# Mutating a minibinder against a peptidase S26 domain

The target was a peptidase S26 domain-containing protein from an Actinomycetota bacterium.

Target sequence: MRIFDGVLRLFSIERARVKGPSMEPTLRDGQVIWVRMATEPISREHLEELRGRVVIIERDEMPGIYLIKRLEKVHGDLIWIEGDNKESDFGDLQHDSKKFDWLSRHTIKGFALRTFPRN

Starting minibinder: MTEEDREALEELREIFKEYGYSEEEAEELVEAWKKEYGLRYYLYLSDADSKYINVIIRRGGREYRVLVERR

Computed backbone of the complex, before any changes:
């Protein structure tokens, strides 16, 4: 499997702990998962393979803050991310594309190793 | 080693098998991961509002992510 063989050699595999409810019911607050953290920008080819996956986002506006969201849409170099928890209103704390709009693919810093099907 | 650690490593082995590695290969990969990462830590994945940031420190030629409370 091309994406995972290349990604496995280039990225650190890490244990990650989820904080907050935005990925409920898929992921719960406090849940531990395995992720792969990128050491290089995500290519367009790799991006297409990540469509629908759970991704890790870091924005330049909030360095050191890693968000966990689903990669809902891909359009060229742009991505649209949302949490799986569609029923909660996060207001000003909505830290996904509903607030940020489209983001650069380069904000993807990693991804969950399991697919975690929605619902 | 804690029970949480054992469960996580078993899950990692299963993940490697899902990625197409044989049982033997998956075991080798888990053992290599254990040997490479002697210090246990969690990457924190924030949601809406986080008091914590991940800071990378370098020690002994390795990188570690540690959690620091945001000011």
């Amino acid at each position: 499997m091309r994406i995972f063989d290349g990604v496995l050699r280039l990225f650190s595999i890490e244990r990650a702990r989820v904080k907050g409810p935005s990925m409920e019911p898929t992921l719960r607050d406090g849940q531990v998962i395995w992720v792969r953290m990128a050491t290089e920008p995500i290519s367009r080819e790799h991006l297409e393979e990540l469509r629908g996956r759970v991704v890790i986002i870091e924005r330049d506006e909030m360095p050191g803050i890693y968000l966990i969201k689903r990669l809902e849409k891909v359009h060229g170099d742009l991505i649209w991310i949302e949490g799986d928890n569609k029923e909660s209103d996060f207001g000003d704390l909505q830290h996904d594309s509903k607030k940020f709009d489209w983001l650069s693919r380069h904000t993807i810093k990693g991804f969950a190793l399991r697919t975690f099907p929605r619902n | 080693m804690t029970e949480e650690d054992r469960e996580a490593l078993e899950e990692l082995r299963e993940i490697f098998k899902e990625y197409g590695y044989s049982e033997e290969e998956a075991e080798e990969l888990v053992e290599a991961w254990k040997k490479e990462y002697g210090l246990r830590y969690y990457l924190y994945l924030s949601d809406a509002d986080s008091k914590y940031i991940n800071v990378i420190i370098r020690r002994g030629g390795r990188e570690y992510r540690v959690l620091v409370e945001r000011r």

Every structure and effect reported here was predicted by a model, not measured.

## Step 1: R40E + S46M

This pair came out ahead of the starting design in the prediction and became the parent sequence. Binder position 40, in a loop, had no lasting target contact with either charge. M46 kept serine's backbone hydrogen bonding with target Y66 and added contact with target I65, while binder L45 reached target I33. The extra nonpolar contact probably helped, although neither mutation was tried alone.

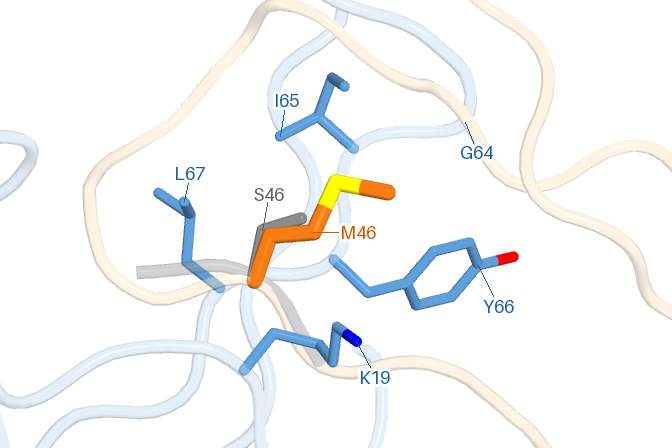
S46M is shown near target I65 and Y66, with the old side chain gray, the new one orange and target residues blue. The close-ups each come from a single predicted structure, whose polar contacts are dashed; only those that persist from model to model count as bonds in the text.

## Step 2: E14L + F16T + L43A

By the model, this variant was far less likely to bind, and it was discarded. It had no reliable placement on the target. In the parent sequence, E14 only grazed target R114, but F16 lay against target I13, and L43, in the first strand, against target A16, M37 and Y66. Shrinking both hydrophobic side chains may have left gaps.

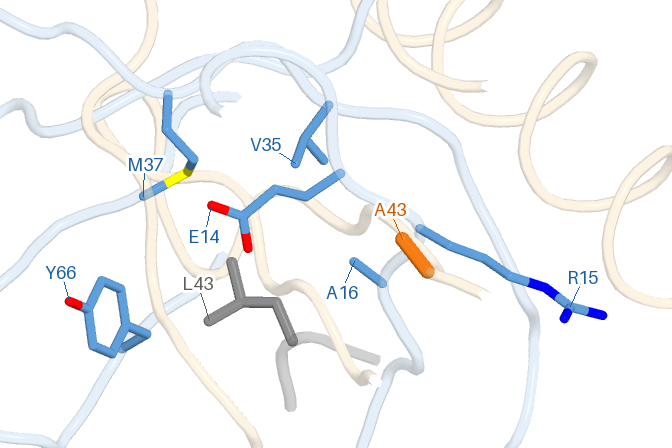
L43A is overlaid on the earlier pose near target A16, M37 and Y66.

## Step 3: I53V

The prediction was essentially level, so the parent sequence stayed. In the binder's second strand, valine touched target G64 and I65 just as isoleucine had, suggesting that the extra carbon contributed little.

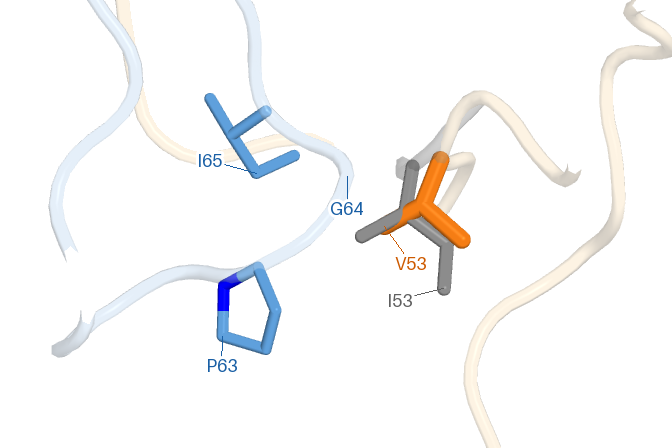
I53V is shown beside target P63, G64 and I65.

## Step 4: E18D + Y42R + D47T

These mutations came out behind in the prediction and were dropped. Binder E18 had formed a salt bridge with target R114, Y42 had lain against target R15 and R17, and D47 had hydrogen-bonded with target K19, S22 and K69. The variant's position was uncertain, but a shorter acid, an arginine among arginines and a lost negative charge could each have suited these basic surroundings poorly.

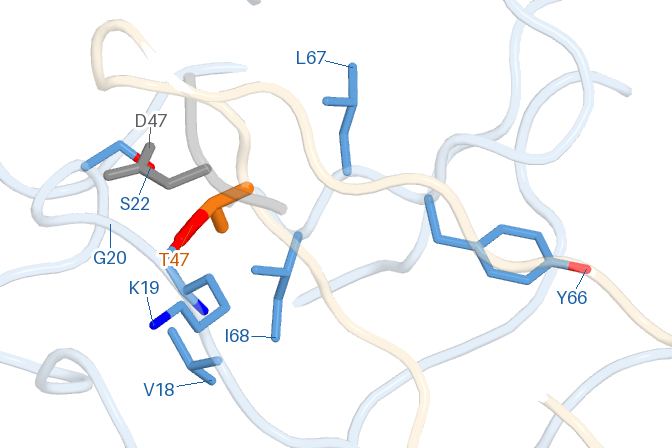
D47T is shown near target K19, G20 and S22.

## Step 5: Y19F

The variant was about as likely to bind, by the model, and was not kept. On the binder's first helix, phenylalanine preserved the contact with target L113 but could not hydrogen-bond to its backbone as tyrosine had. The hydroxyl therefore appeared dispensable.

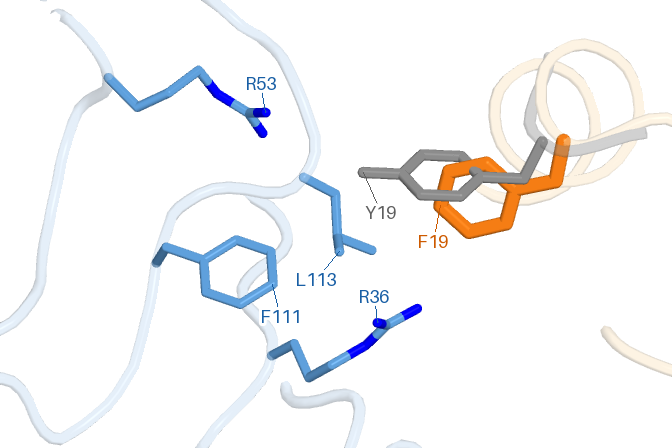
Y19F is shown with target R53, F111 and L113.

## Step 6: E28R + L39P + A48E

The prediction put this combination ahead, making it the parent sequence. Binder position 28 stayed clear of the target, and P39 retained leucine's backbone hydrogen bond to target R15. The larger change was at loop position 48. Alanine had touched target L93, whereas glutamate formed a salt bridge with target R59, lay against M62, H95 and F100, and hydrogen-bonded to H95 through its backbone. Neighboring binder D47 shifted from target K19 and G20 toward H95. The new charge pair plausibly helped, though its effect was not isolated.

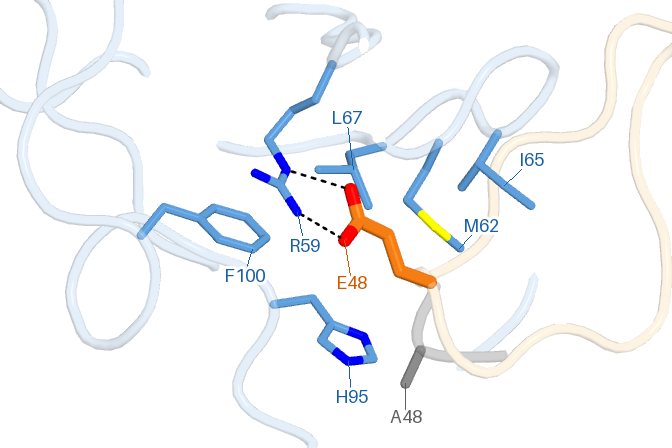
A48E is shown near target R59, M62, H95 and F100, with the old binder overlaid on the new pose.

## Step 7: L29T + L43T + E48Q

This set fell far behind in the prediction and was abandoned. The model could not place it with confidence. Binder L29 had merely brushed target L10, so the likelier causes lay elsewhere: threonine at 43 offered less hydrophobic surface to target M37 and Y66, and glutamine at 48 lacked the charge to pair with target R59.

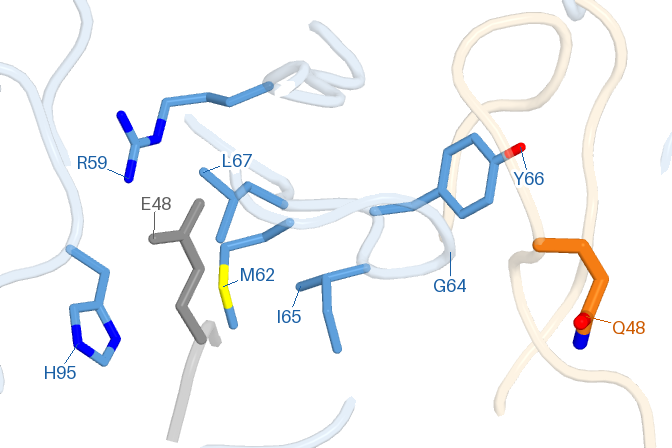
E48Q is overlaid on the earlier pose near target R59, M62 and H95.

## Step 8: L43F

This mutation made the design more likely to bind, by the model, and entered the parent sequence. Phenylalanine kept the backbone pairing with target R15 and R17 and the contacts with A16, M37 and Y66, while extending to target E14, R15 and V35. Binder R65 also settled against target M37 and Y66, although binder Y42 lost its hydrogen bond to target R17. As the only mutation, F43 accounted for the gain, probably by filling a mostly hydrophobic patch more completely.

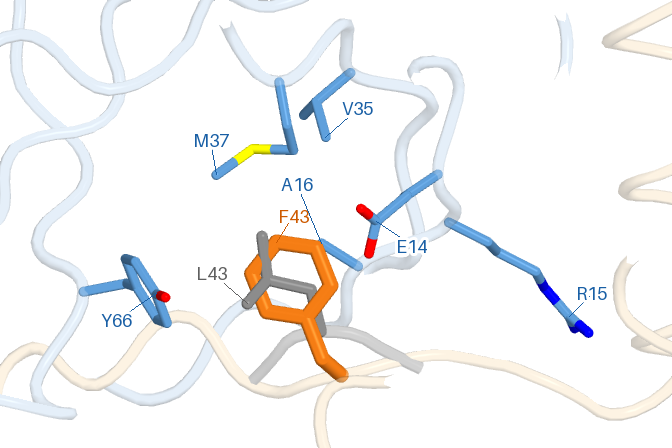
L43F is shown among target A16, V35, M37 and Y66.

## Step 9: Y21I + L45D + R65N

Binding became much less likely, by the model, so the parent sequence was retained. No dependable complex emerged. Binder Y21 had made no sustained contact, but L45 had nestled among target A16, V18, I33, I56, Y66 and I68, where burying an aspartate would be costly. Asparagine at binder position 65 also could not reproduce arginine's salt bridge with target E14.

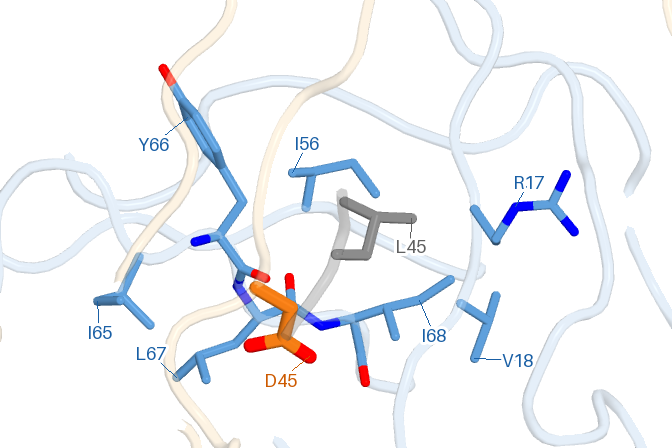
L45D is overlaid on the earlier pose near target V18, I56, Y66 and I68.

## Step 10: Y41K + F43Y

The pair came out far behind in the prediction and was rejected. Binder Y41 had touched and hydrogen-bonded to target E14, which lysine only skimmed despite its complementary charge. Y43 kept the backbone pairing but lost contact with target A16, V35, M37 and Y66. Its hydroxyl may have been hard to accommodate in that patch, although Y41K could share the blame.

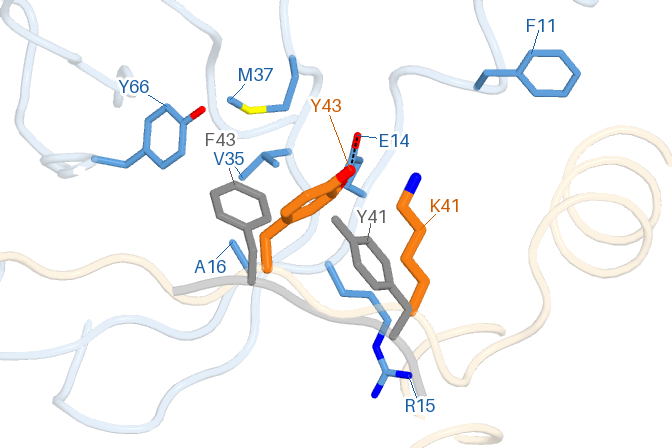
F43Y and Y41K are shown near target E14, V35, M37 and Y66.

## Step 11: Y44R

By the model, this mutation left the design far less likely to bind, and it was not adopted. Tyrosine had rested against target R17 and K19. Arginine instead formed a salt bridge with target E14 and took up contacts typical of binder position 43: backbone pairing with target R15 and R17, and packing against M37 and Y66. The strand seemed to have slipped out of register, perhaps because a positive side chain was unwelcome beside two others.

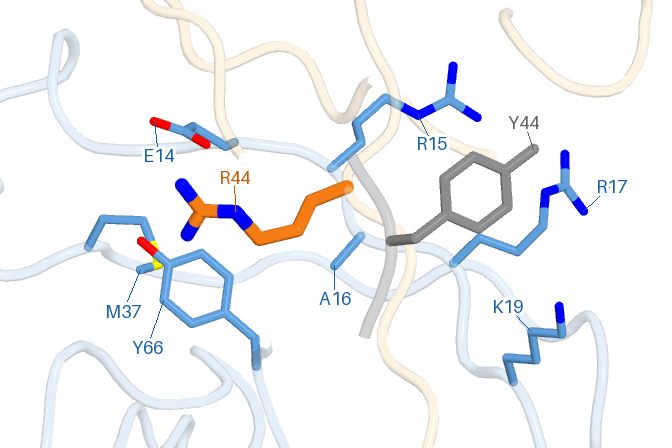
Y44R is shown with target E14, R17, K19, M37 and Y66.

## Step 12: F43L + M46R

The prediction placed this variant far behind, and the parent sequence stood. Leucine at 43 still touched target A16 and M37 but no longer reached V35 or Y66. R46 kept the backbone pairing with target Y66, yet left I65 for the like-charged K19. Binder L45 also lost target V18 and I33. Leucine had already trailed phenylalanine, and giving up methionine's nonpolar contact probably added to the cost.

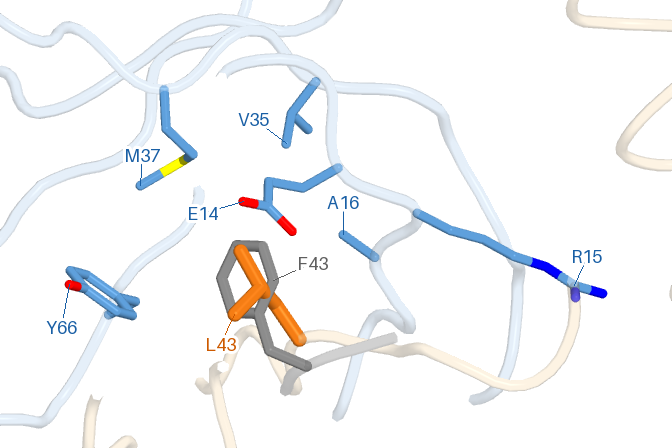
F43L is shown near target A16, V35, M37 and Y66.

## Step 13: E4I + Y21L + E40V

These mutations were set aside after coming out far behind in the prediction. Binder E4, on the first helix, had formed salt bridges with target R15 and R17, whereas isoleucine made no lasting contact. L21 only grazed target F4, and V40 lost glutamate's faint contact with target R15. Binder A8 and P39 also lost their contacts with that arginine. Removing acids near this positive patch was a plausible cause.

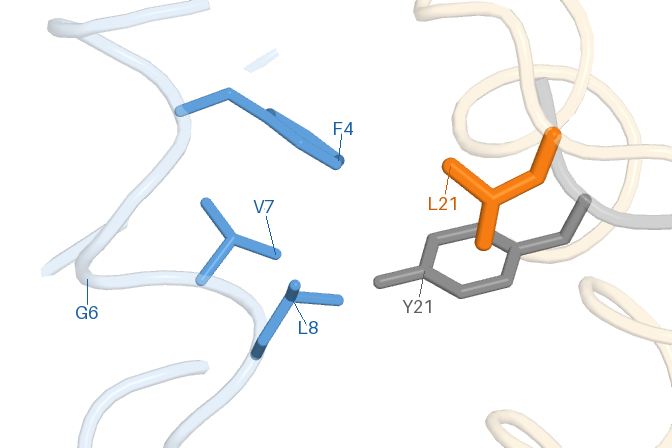
Y21L is shown near target F4, V7 and L8.

## Step 14: A8P + M46R + R65Q

The design became far less likely to bind, by the model, and was discarded. Its placement was too uncertain to reveal new contacts. Binder A8 had sat against target R15 and W34, and proline could have distorted its helix. M46R again replaced the side chain touching target I65, while R65Q removed the charge paired with target E14. Their separate costs remained unknown.

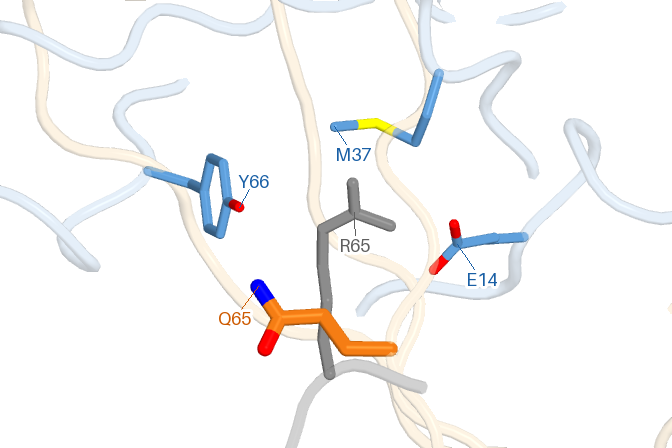
R65Q is overlaid on the earlier pose near target E14, M37 and Y66.

## Step 15: I15E

This mutation came out far behind in the prediction and was not retained. On the first helix, isoleucine had contacted target W34, L113 and R114. Glutamate kept L113 and formed a salt bridge with R114, but lost W34, and binder E18 lost its own bridge to R114. The new charge apparently displaced an existing partner while sacrificing hydrophobic packing.

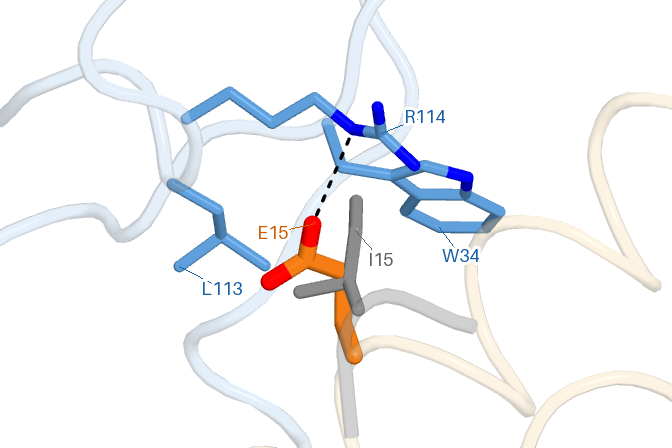
I15E is shown beside target W34, L113 and R114.

## Step 16: I53K

With lysine here, the design was more likely to bind, by the model, and became the parent sequence. K53 still touched target G64 but gave up isoleucine's contact with I65 and gained no new partner. The contacts did not explain the improvement, though the result agreed with I53V in suggesting that isoleucine was unnecessary here.

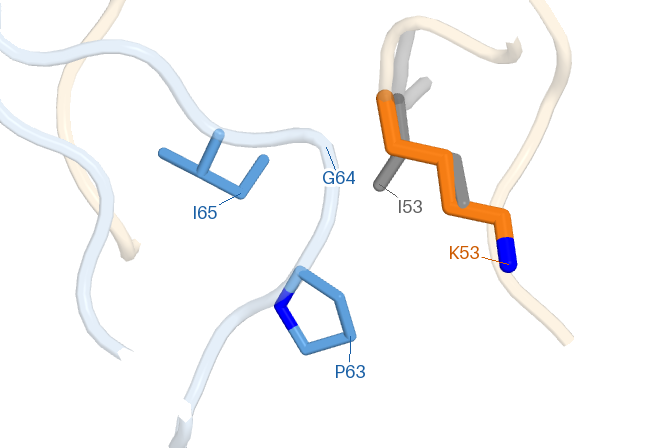
I53K is shown beside target P63, G64 and I65.

## Step 17: Y42H

The variant came out about even in the prediction, leaving the parent sequence unchanged. Histidine lay against target R15 and R17 as tyrosine had, and added a hydrogen bond to R17. Either flat ring seemed adequate against these arginines.

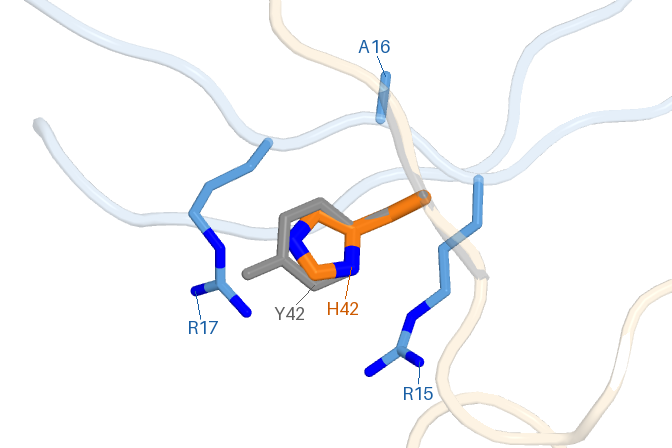
Y42H is shown with target R15, A16 and R17.

## The final design

The best design carried E28R + L39P + R40E + L43F + M46 in place of S46 + A48E + I53K. It came out far ahead of the starting design in the prediction, with a confidently modelled interface.

Final sequence: MTEEDREALEELREIFKEYGYSEEEAERLVEAWKKEYGPEYYFYLMDEDSKYKNVIIRRGGREYRVLVERR

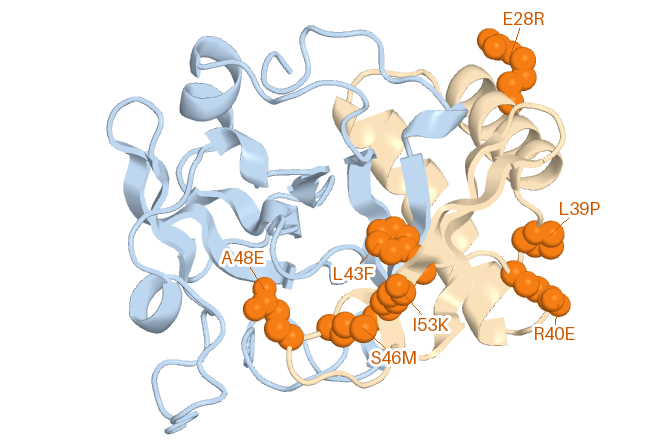
The final complex is shown with the target pale blue, the binder pale orange and the changed side chains as orange spheres.

## What this target wants from a binder

The predictions favored a binder strand paired with the target backbone at R15, R17 and K19, and anchored by hydrophobic side chains. Binder position 43 did best with phenylalanine against target V35, M37 and Y66, while leucine at 45 sat among target V18, I33, I56 and I68. Between them, position 44 favored tyrosine over arginine. Methionine at 46 and either tyrosine or histidine at 42 suited the flanks.

The binder's first helix supplied another hydrophobic surface, with I15 against target W34 and L113 and an aromatic ring at 19. Around these surfaces, the favored designs matched charges: binder E4 and D5 with target R17 and R15, E18 with target R114, D47 with target K69, E48 with target R59, and R65 with target E14. Support for these pairs came mainly from contacts and combined mutations. Binder position 53 preferred lysine for reasons that remained unclear.

The predictions argued against charge at binder positions 15 and 44. Less directly, they disfavored small or hydroxyl-bearing residues at 43, aspartate at 45, arginine at 46 and proline at 8. A new salt bridge was no advantage when it came at the expense of hydrophobic packing or strand register.